The target is a head-tail adaptor protein: MATFKPSDFNRKADFGTVESKQNPNNGSIKKSFVKQFSLWYAPKTRTLNQQYQIQGTALDNTKVIVVRHNTALEGIKVAQIDGVMYDIVQYSPDESNAIIAYDFVTLKRRT

The starting binder is a 69-residue minibinder: SNYSLMIRALRRMKRRLRRIIRRISKKMDVVDNGDGGPEPAIRLHAAFFAAVAMFRRANKLEKEAEALA

Structure prediction before any mutation:
């Protein structure tokens, strides 16, 4: 059963990398997000059973977003939404149909 | 036979829908790179969702016709 609709694609996520830059004045290292591209996304709500199945696994404390299929996501490790950085811990193209239209992206907040 | 003509028609429809989906995807690339609000993205996702649904329906009907041929 579909868990998202077109009107849900009203939020934007930035995708990219984290880079280390050295302050030329004092030599300190700062990590910053470097955006490569953005996509509008829809949230994907897990069922109670799905949430229970991931407790204690590597997917614990993660959330899933839906984006249109975009090969630029291959190899991307970090997303930023509303100033909060997330690791991309799983990327799952929807291969259940004759045409891959959507990707599911699993995000874990960076600490 | 009737199944052969139906299969060819469904394959033509799938090709047209692939072109439409690709065209919508190119417009979505523009919206993704822009600074606008969500309304153009919502409209393009609605068109994309509908075209993909039609493609998947045509594909299902093609598979059923092939099984009956």
């Amino acid at each position: 059963m579909a868990t998202f609709k077109p009107s849900d694609f009203n939020r934007k996520a930035d995708f990219g990398t984290v880079e280390s830059k050295q302050n030329p004045n004092n030599g300190s290292i700062k990590k910053s997000f470097v955006k490569q591209f953005s996509l509008w996304y829809a949230p994907k709500t897990r069922t109670l059973n799905q949430q229970y199945q991931i407790q204690g696994t590597a997917l614990d404390n993660t959330k899933v977003i839906v984006v249109r299929h975009n090969t630029a996501l291959e190899g991307i490790k970090v997303a930023q939404i509303d100033g909060v950085m997330y690791d991309i811990v799983q990327y799952s193209p929807d291969e259940s149909n004759a045409i891959i239209a959507y990707d599911f992206v699993t995000l874990k907040r960076r600490t | 036979s009737n199944y052969s003509l139906m299969i060819r028609a469904l394959r033509r429809m799938k090709r047209r829908l692939r072109r439409i989906i690709r065209r919508i995807s190119k417009k979505m690339d523009v919206v993704d790179n822009g600074d606008g609000g969500p309304e153009p993205a919502i409209r393009l996702h609605a068109a994309f969702f509908a075209a993909v649904a039609m493609f998947r329906r045509a594909n299902k009907l093609e598979k059923e016709a092939e099984a009956l041929a």

The site combines the target's short helix at Pro6 and Ser7, strands carrying Lys12, Trp40, Arg68 and Tyr102, and a loop around Ile99. The binder meets it with two helices and their connecting loop. All structures and binding effects here are computed, not measured. Each round changes the incumbent, the best binder so far.

Problem: Round 1 tries Met28Gln in the first helix, where methionine rests against the target's Arg68. Is the variant tighter or looser than the incumbent?

Solution: Much looser, by prediction. Gln28 still touches Arg68, while contacts elsewhere shift in both directions. Methionine's nonpolar chain may suit arginine's hydrocarbon stem better than an amide does.

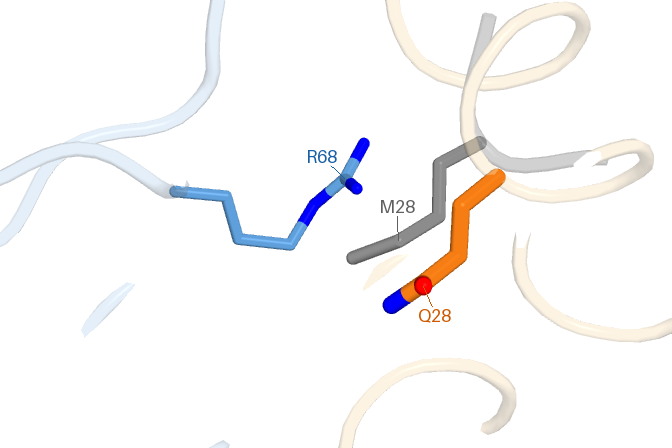
Met28Gln beside the target's Arg68, with the old side chain gray, the new one orange and target residues blue. Here and below, any dashes link polar atoms that lie close in one sampled model; the discussion ignores those that don't recur across predictions.

Problem: Loop residue Gly37 only grazes the target's Trp40. Is Gly37Trp worth keeping?

Solution: No, predicted binding declines. The large ring still hardly reaches Trp40, so the loop probably gives up glycine's flexibility for little return.

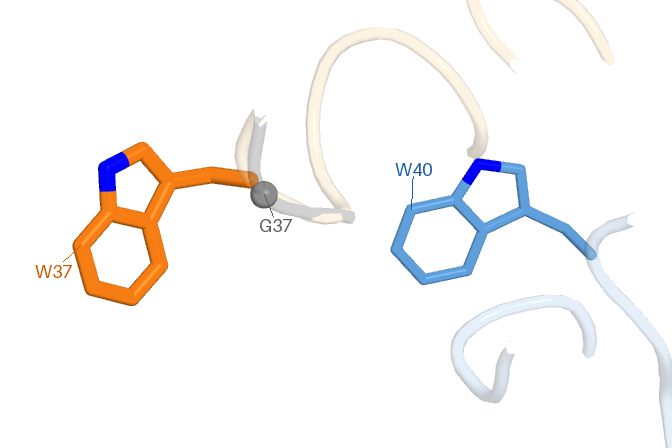
Gly37Trp near the target's Trp40.

Problem: Ala46, in the second helix, lies against the target's Pro6. True or false: Ala46Ser strengthens binding.

Solution: False; predicted binding is essentially unchanged, and alanine stays. Serine keeps the contact, apparently being small enough to fit.

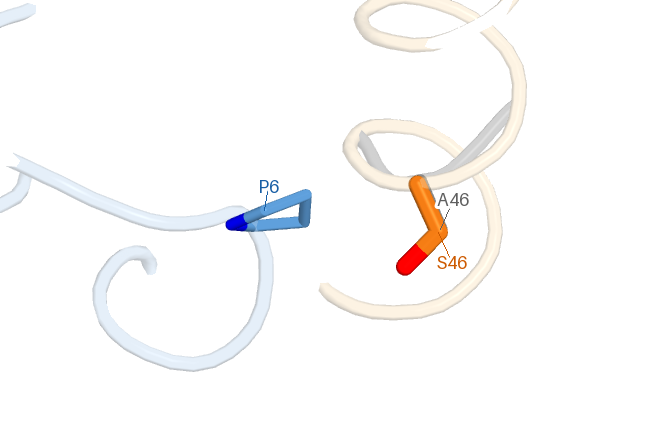
Ala46Ser beside the target's Pro6.

Problem: Asp32, in the first helix, forms a salt bridge with the target's Arg68, touches Leu39 and hydrogen-bonds through its backbone to Lys12. Does Asp32Glu tighten or loosen binding?

Solution: It loosens it in the model. Glutamate keeps those interactions and adds a hydrogen bond to the target's Trp40 backbone, so the contacts don't explain the loss.

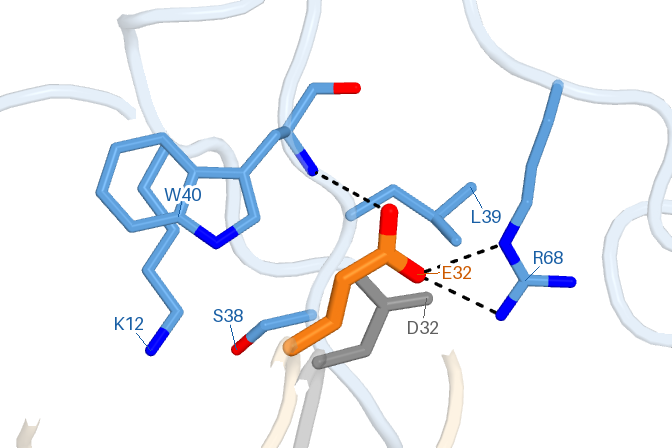
Asp32Glu among the target's Lys12, Leu39, Trp40 and Arg68.

Problem: Round 5 combines Gly37Val, Ala46Glu and Phe49Arg. The glycine skims the target's Trp40, and the other two touch Pro6. Is the set worth adopting?

Solution: No, predicted binding falls sharply, and no reliable pose emerges. Two charges beside a nonpolar proline could be costly, but the blame can't be assigned.

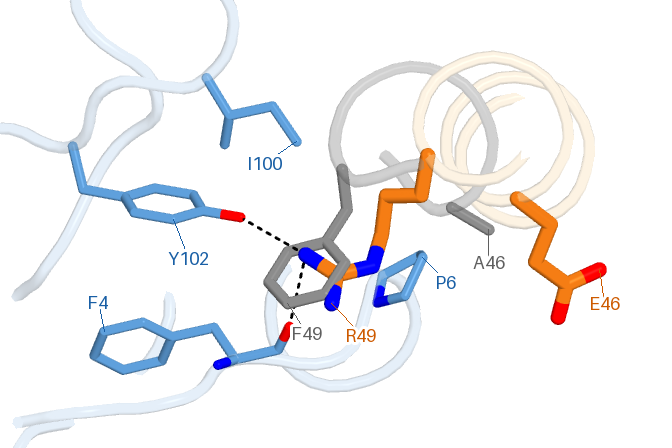
Phe49Arg and Ala46Glu near the target's Phe4, Pro6 and Tyr102.

Problem: Asp29 pairs with the target's Arg68, Phe55 covers its Ala98 and Ile99, and Asn59 touches Ala98. True or false: Asp29Glu, Phe55Leu and Asn59Gln together strengthen binding.

Solution: False; computed binding hardly moves, and the incumbent stands. Glu29 loses the salt bridge, while Leu55 and Gln59 settle on the target's Ile99. These effects may be small or may cancel.

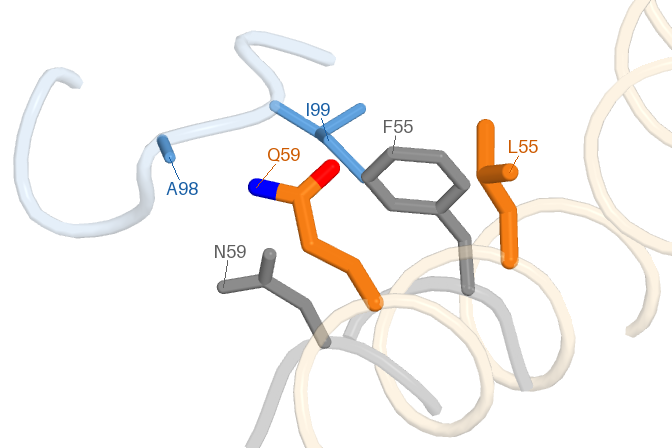
Phe55Leu and Asn59Gln beside the target's Ala98 and Ile99.

Problem: Ile42, in the second helix, contacts the target's Ser7 and Asn10. Is Ile42Pro a tighter or a looser binder?

Solution: Far looser in the prediction, with no dependable placement. Proline lacks the backbone hydrogen a helix needs and probably distorts this one.

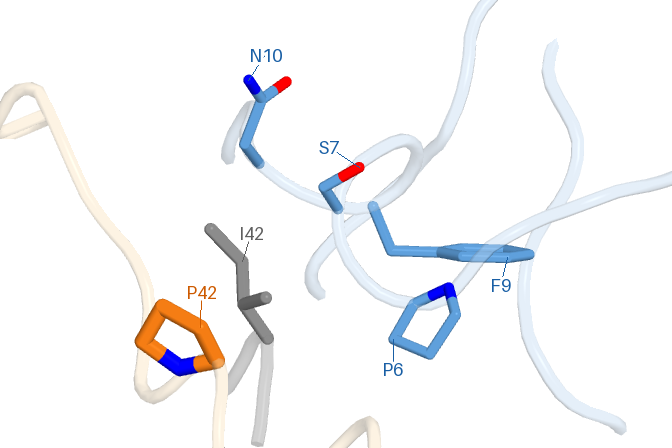
Ile42Pro near the target's Pro6, Ser7, Phe9 and Asn10.

Problem: Round 8 makes three changes in the second helix: Pro38Lys, Phe49Met and Asn59His. The old residues touch the target's Asn10 and Trp40, its Pro6, and its Ala98, respectively. Are they worth keeping?

Solution: Yes, predicted binding improves, and all three enter the incumbent. Lys38 and His59 keep their predecessors' partners, while Met49 reaches the target's Phe4, Lys5, Pro6, Phe9 and Tyr102. The binder's His45 also gains a hydrogen bond to Tyr102. Methionine's flexibility may help, though this round alone can't divide the credit.

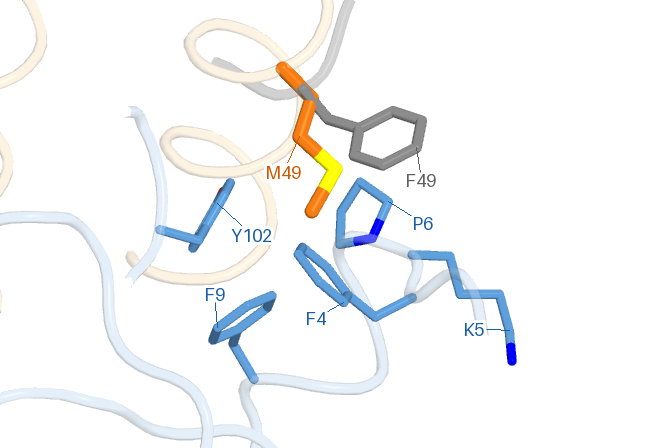
Phe49Met among the target's Phe4, Lys5, Pro6, Phe9 and Tyr102.

Problem: Ser25 brushes the target's Arg68, Asp32 forms a salt bridge with it, and His45 touches Pro6, Phe9 and Tyr102. True or false: Ser25Trp, Asp32Glu and His45Trp together strengthen binding.

Solution: False; modelled binding weakens. Both tryptophans find extra partners, but position 45 loses its hydrogen bond to the target's Tyr102, and Met49 loses touch with that ring. Asp32Glu was already unfavorable alone, so the tryptophans' share is unclear.

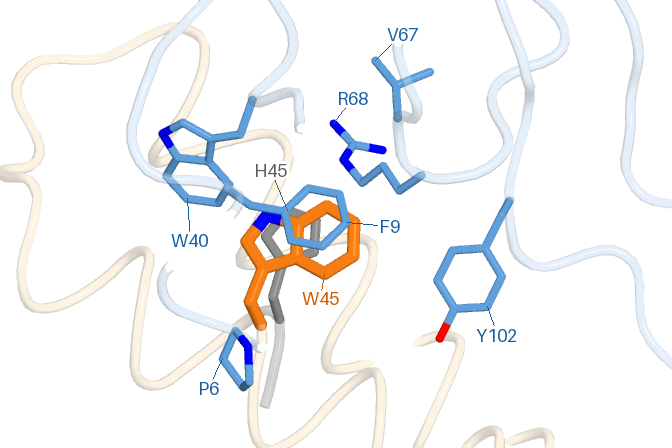
His45Trp among the target's Pro6, Phe9, Trp40, Arg68 and Tyr102.

Problem: Met49 nestles among the target's Phe4, Lys5, Pro6, Phe9 and Tyr102. Does restoring the original residue, Met49Phe, tighten or loosen binding?

Solution: It is predicted to loosen it greatly. Phenylalanine reaches only Phe4 and Pro6, and the binder's His45 loses Tyr102. This isolates methionine's contribution: a flexible chain seems to fit where a rigid ring cannot.

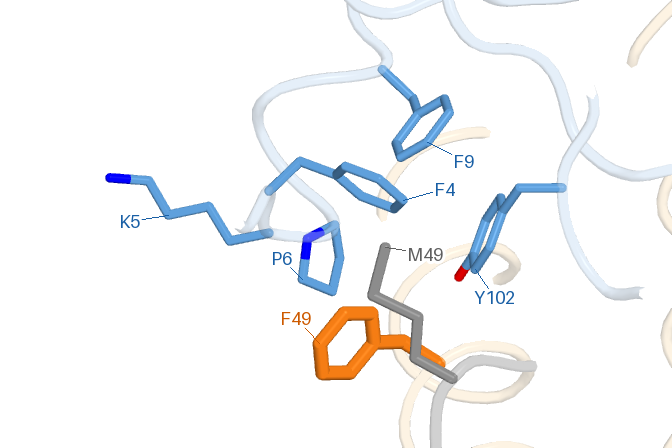
Met49Phe with the target's Phe4, Lys5, Pro6, Phe9 and Tyr102.

Problem: Phe48, in the second helix, leans on the target's Ala101 and Tyr102. Is Phe48Tyr worth keeping?

Solution: Not especially; computed binding barely changes, so phenylalanine remains. Tyrosine adds an Arg68 contact and a hydrogen bond to the target's Ala101 backbone, perhaps offset by the binder's His45 losing Tyr102.

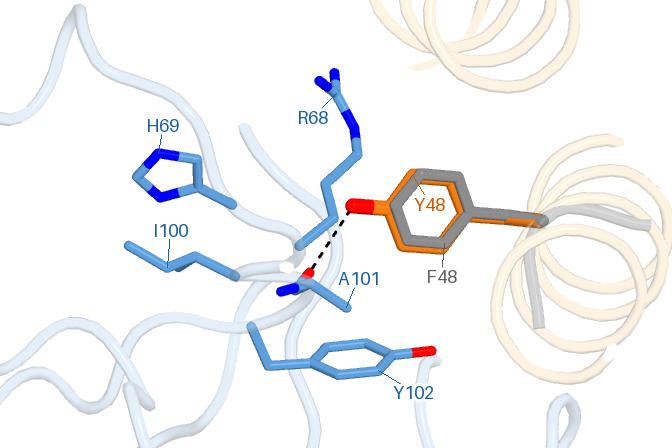
Phe48Tyr beside the target's Arg68, Ala101 and Tyr102.

Problem: Ala41, also in the second helix, sits against the target's Trp40. True or false: Ala41Arg strengthens binding.

Solution: False; predicted binding gets much weaker, leaving no trustworthy pose. There is probably no room here for a long, charged side chain.

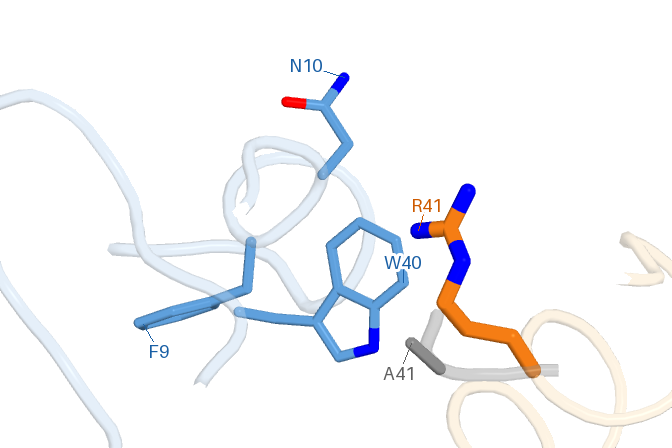
Ala41Arg near the target's Phe9, Asn10 and Trp40.

Problem: Arg56, farther along that helix, touches the target's Asn97 and Ile99 and hydrogen-bonds to the Ile99 backbone. Is Arg56Asn tighter or looser?

Solution: Tighter, by prediction, and it joins the incumbent. Asn56 hydrogen-bonds to the target's Asn97 and Ala98 backbone, and the binder's Val52 now reaches Asn97. A short amide may let this loop sit closer.

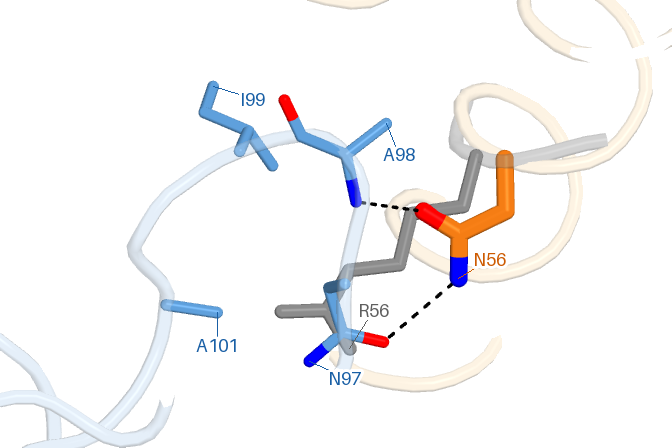
Arg56Asn beside the target's Asn97, Ala98, Ile99 and Ala101.

Problem: Loop residue Gly34 hydrogen-bonds through its backbone to the target's Lys12. Is Gly34Ala worth adopting?

Solution: Not especially; predicted binding holds level, and glycine stays. The bond survives, as one might expect when it needs no side chain.

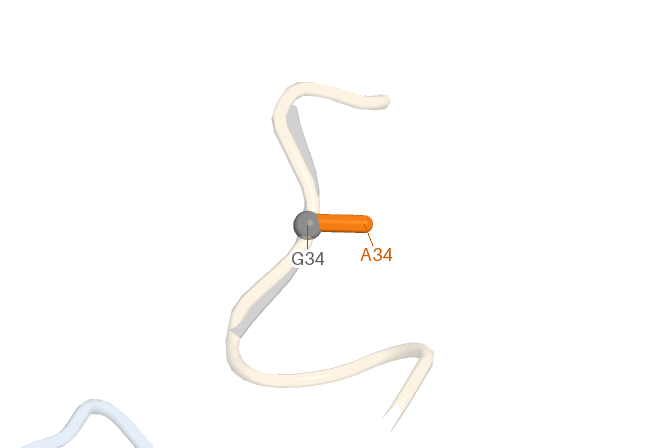
Gly34Ala, with no target residue close enough to be drawn.

Problem: Met49 still spans the target's patch from Phe4 to Phe9, along with Tyr102. True or false: Met49Tyr strengthens binding.

Solution: False; computed binding weakens. Tyrosine touches only Pro6, and the binder's His45 again loses Tyr102. As with phenylalanine, the ring seems to be the wrong shape.

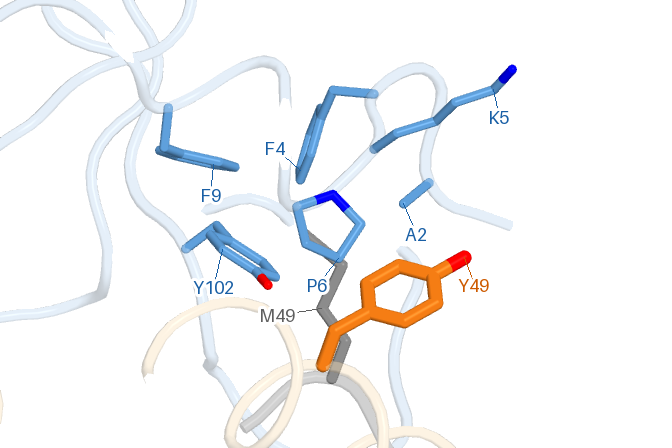
Met49Tyr with the target's Phe4, Pro6, Phe9 and Tyr102.

Problem: Asn33 hydrogen-bonds to the target's Ser38 backbone, Ala46 touches Pro6, and Asn56 bonds to Asn97 and Ala98. Do Asn33Tyr, Ala46Gln and Asn56Asp together tighten or loosen binding?

Solution: They loosen it severely in the model, which finds no convincing pose. Added bulk at 33 or 46 could be responsible, as could aspartate's inability to donate side-chain hydrogen bonds.

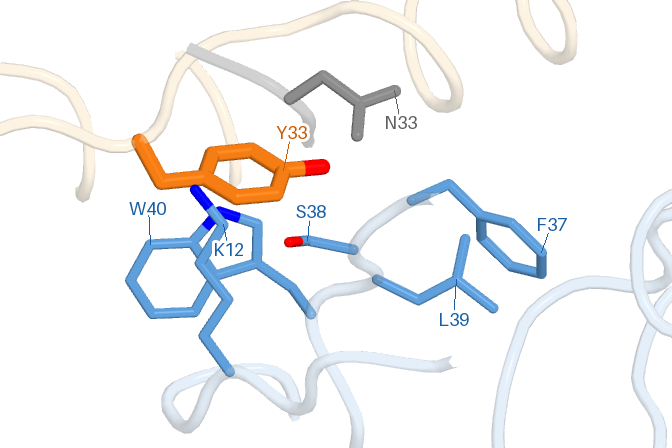
Asn33Tyr, laid onto the earlier design's pose, near the target's Lys12, Phe37, Ser38, Leu39 and Trp40.

The best design overall carries Pro38Lys, Phe49Met, Arg56Asn and Asn59His, and is predicted to bind far better than the start, with a confidently modelled interface: SNYSLMIRALRRMKRRLRRIIRRISKKMDVVDNGDGGKEPAIRLHAAFMAAVAMFNRAHKLEKEAEALA

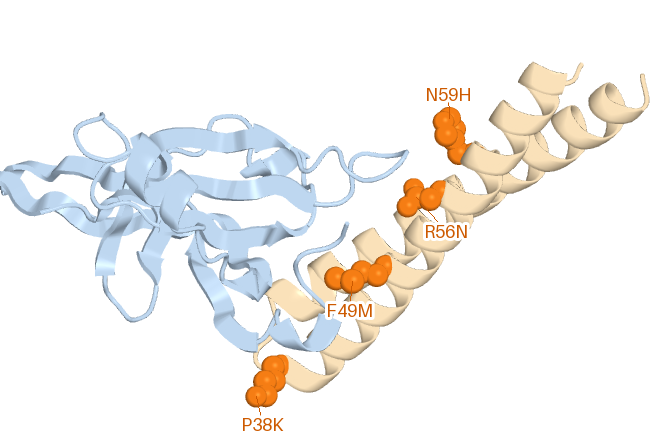
The final complex, with the target pale blue, the binder pale orange and side chains that differ from the start as orange spheres.

What does this target want? The predictions favor flexible, nonpolar methionine at binder position 49, against the target's Pro6 and its aromatic neighbors, and a short amide at 56, beside the target's Asn97. Around the target's Arg68, they favor methionine at 28 and aspartate at 32. The binder's His45 and an aromatic ring at 48 cover the target's Tyr102, while small residues suit positions 41 and 46. Lys38 and His59 were never tested alone.

The predictions argue against phenylalanine or tyrosine at 49, glutamine at 28, glutamate at 32, tryptophan at 37, arginine at 41 and proline at 42. Extra contacts alone are a poor guide, since several variants gain them without any predicted benefit.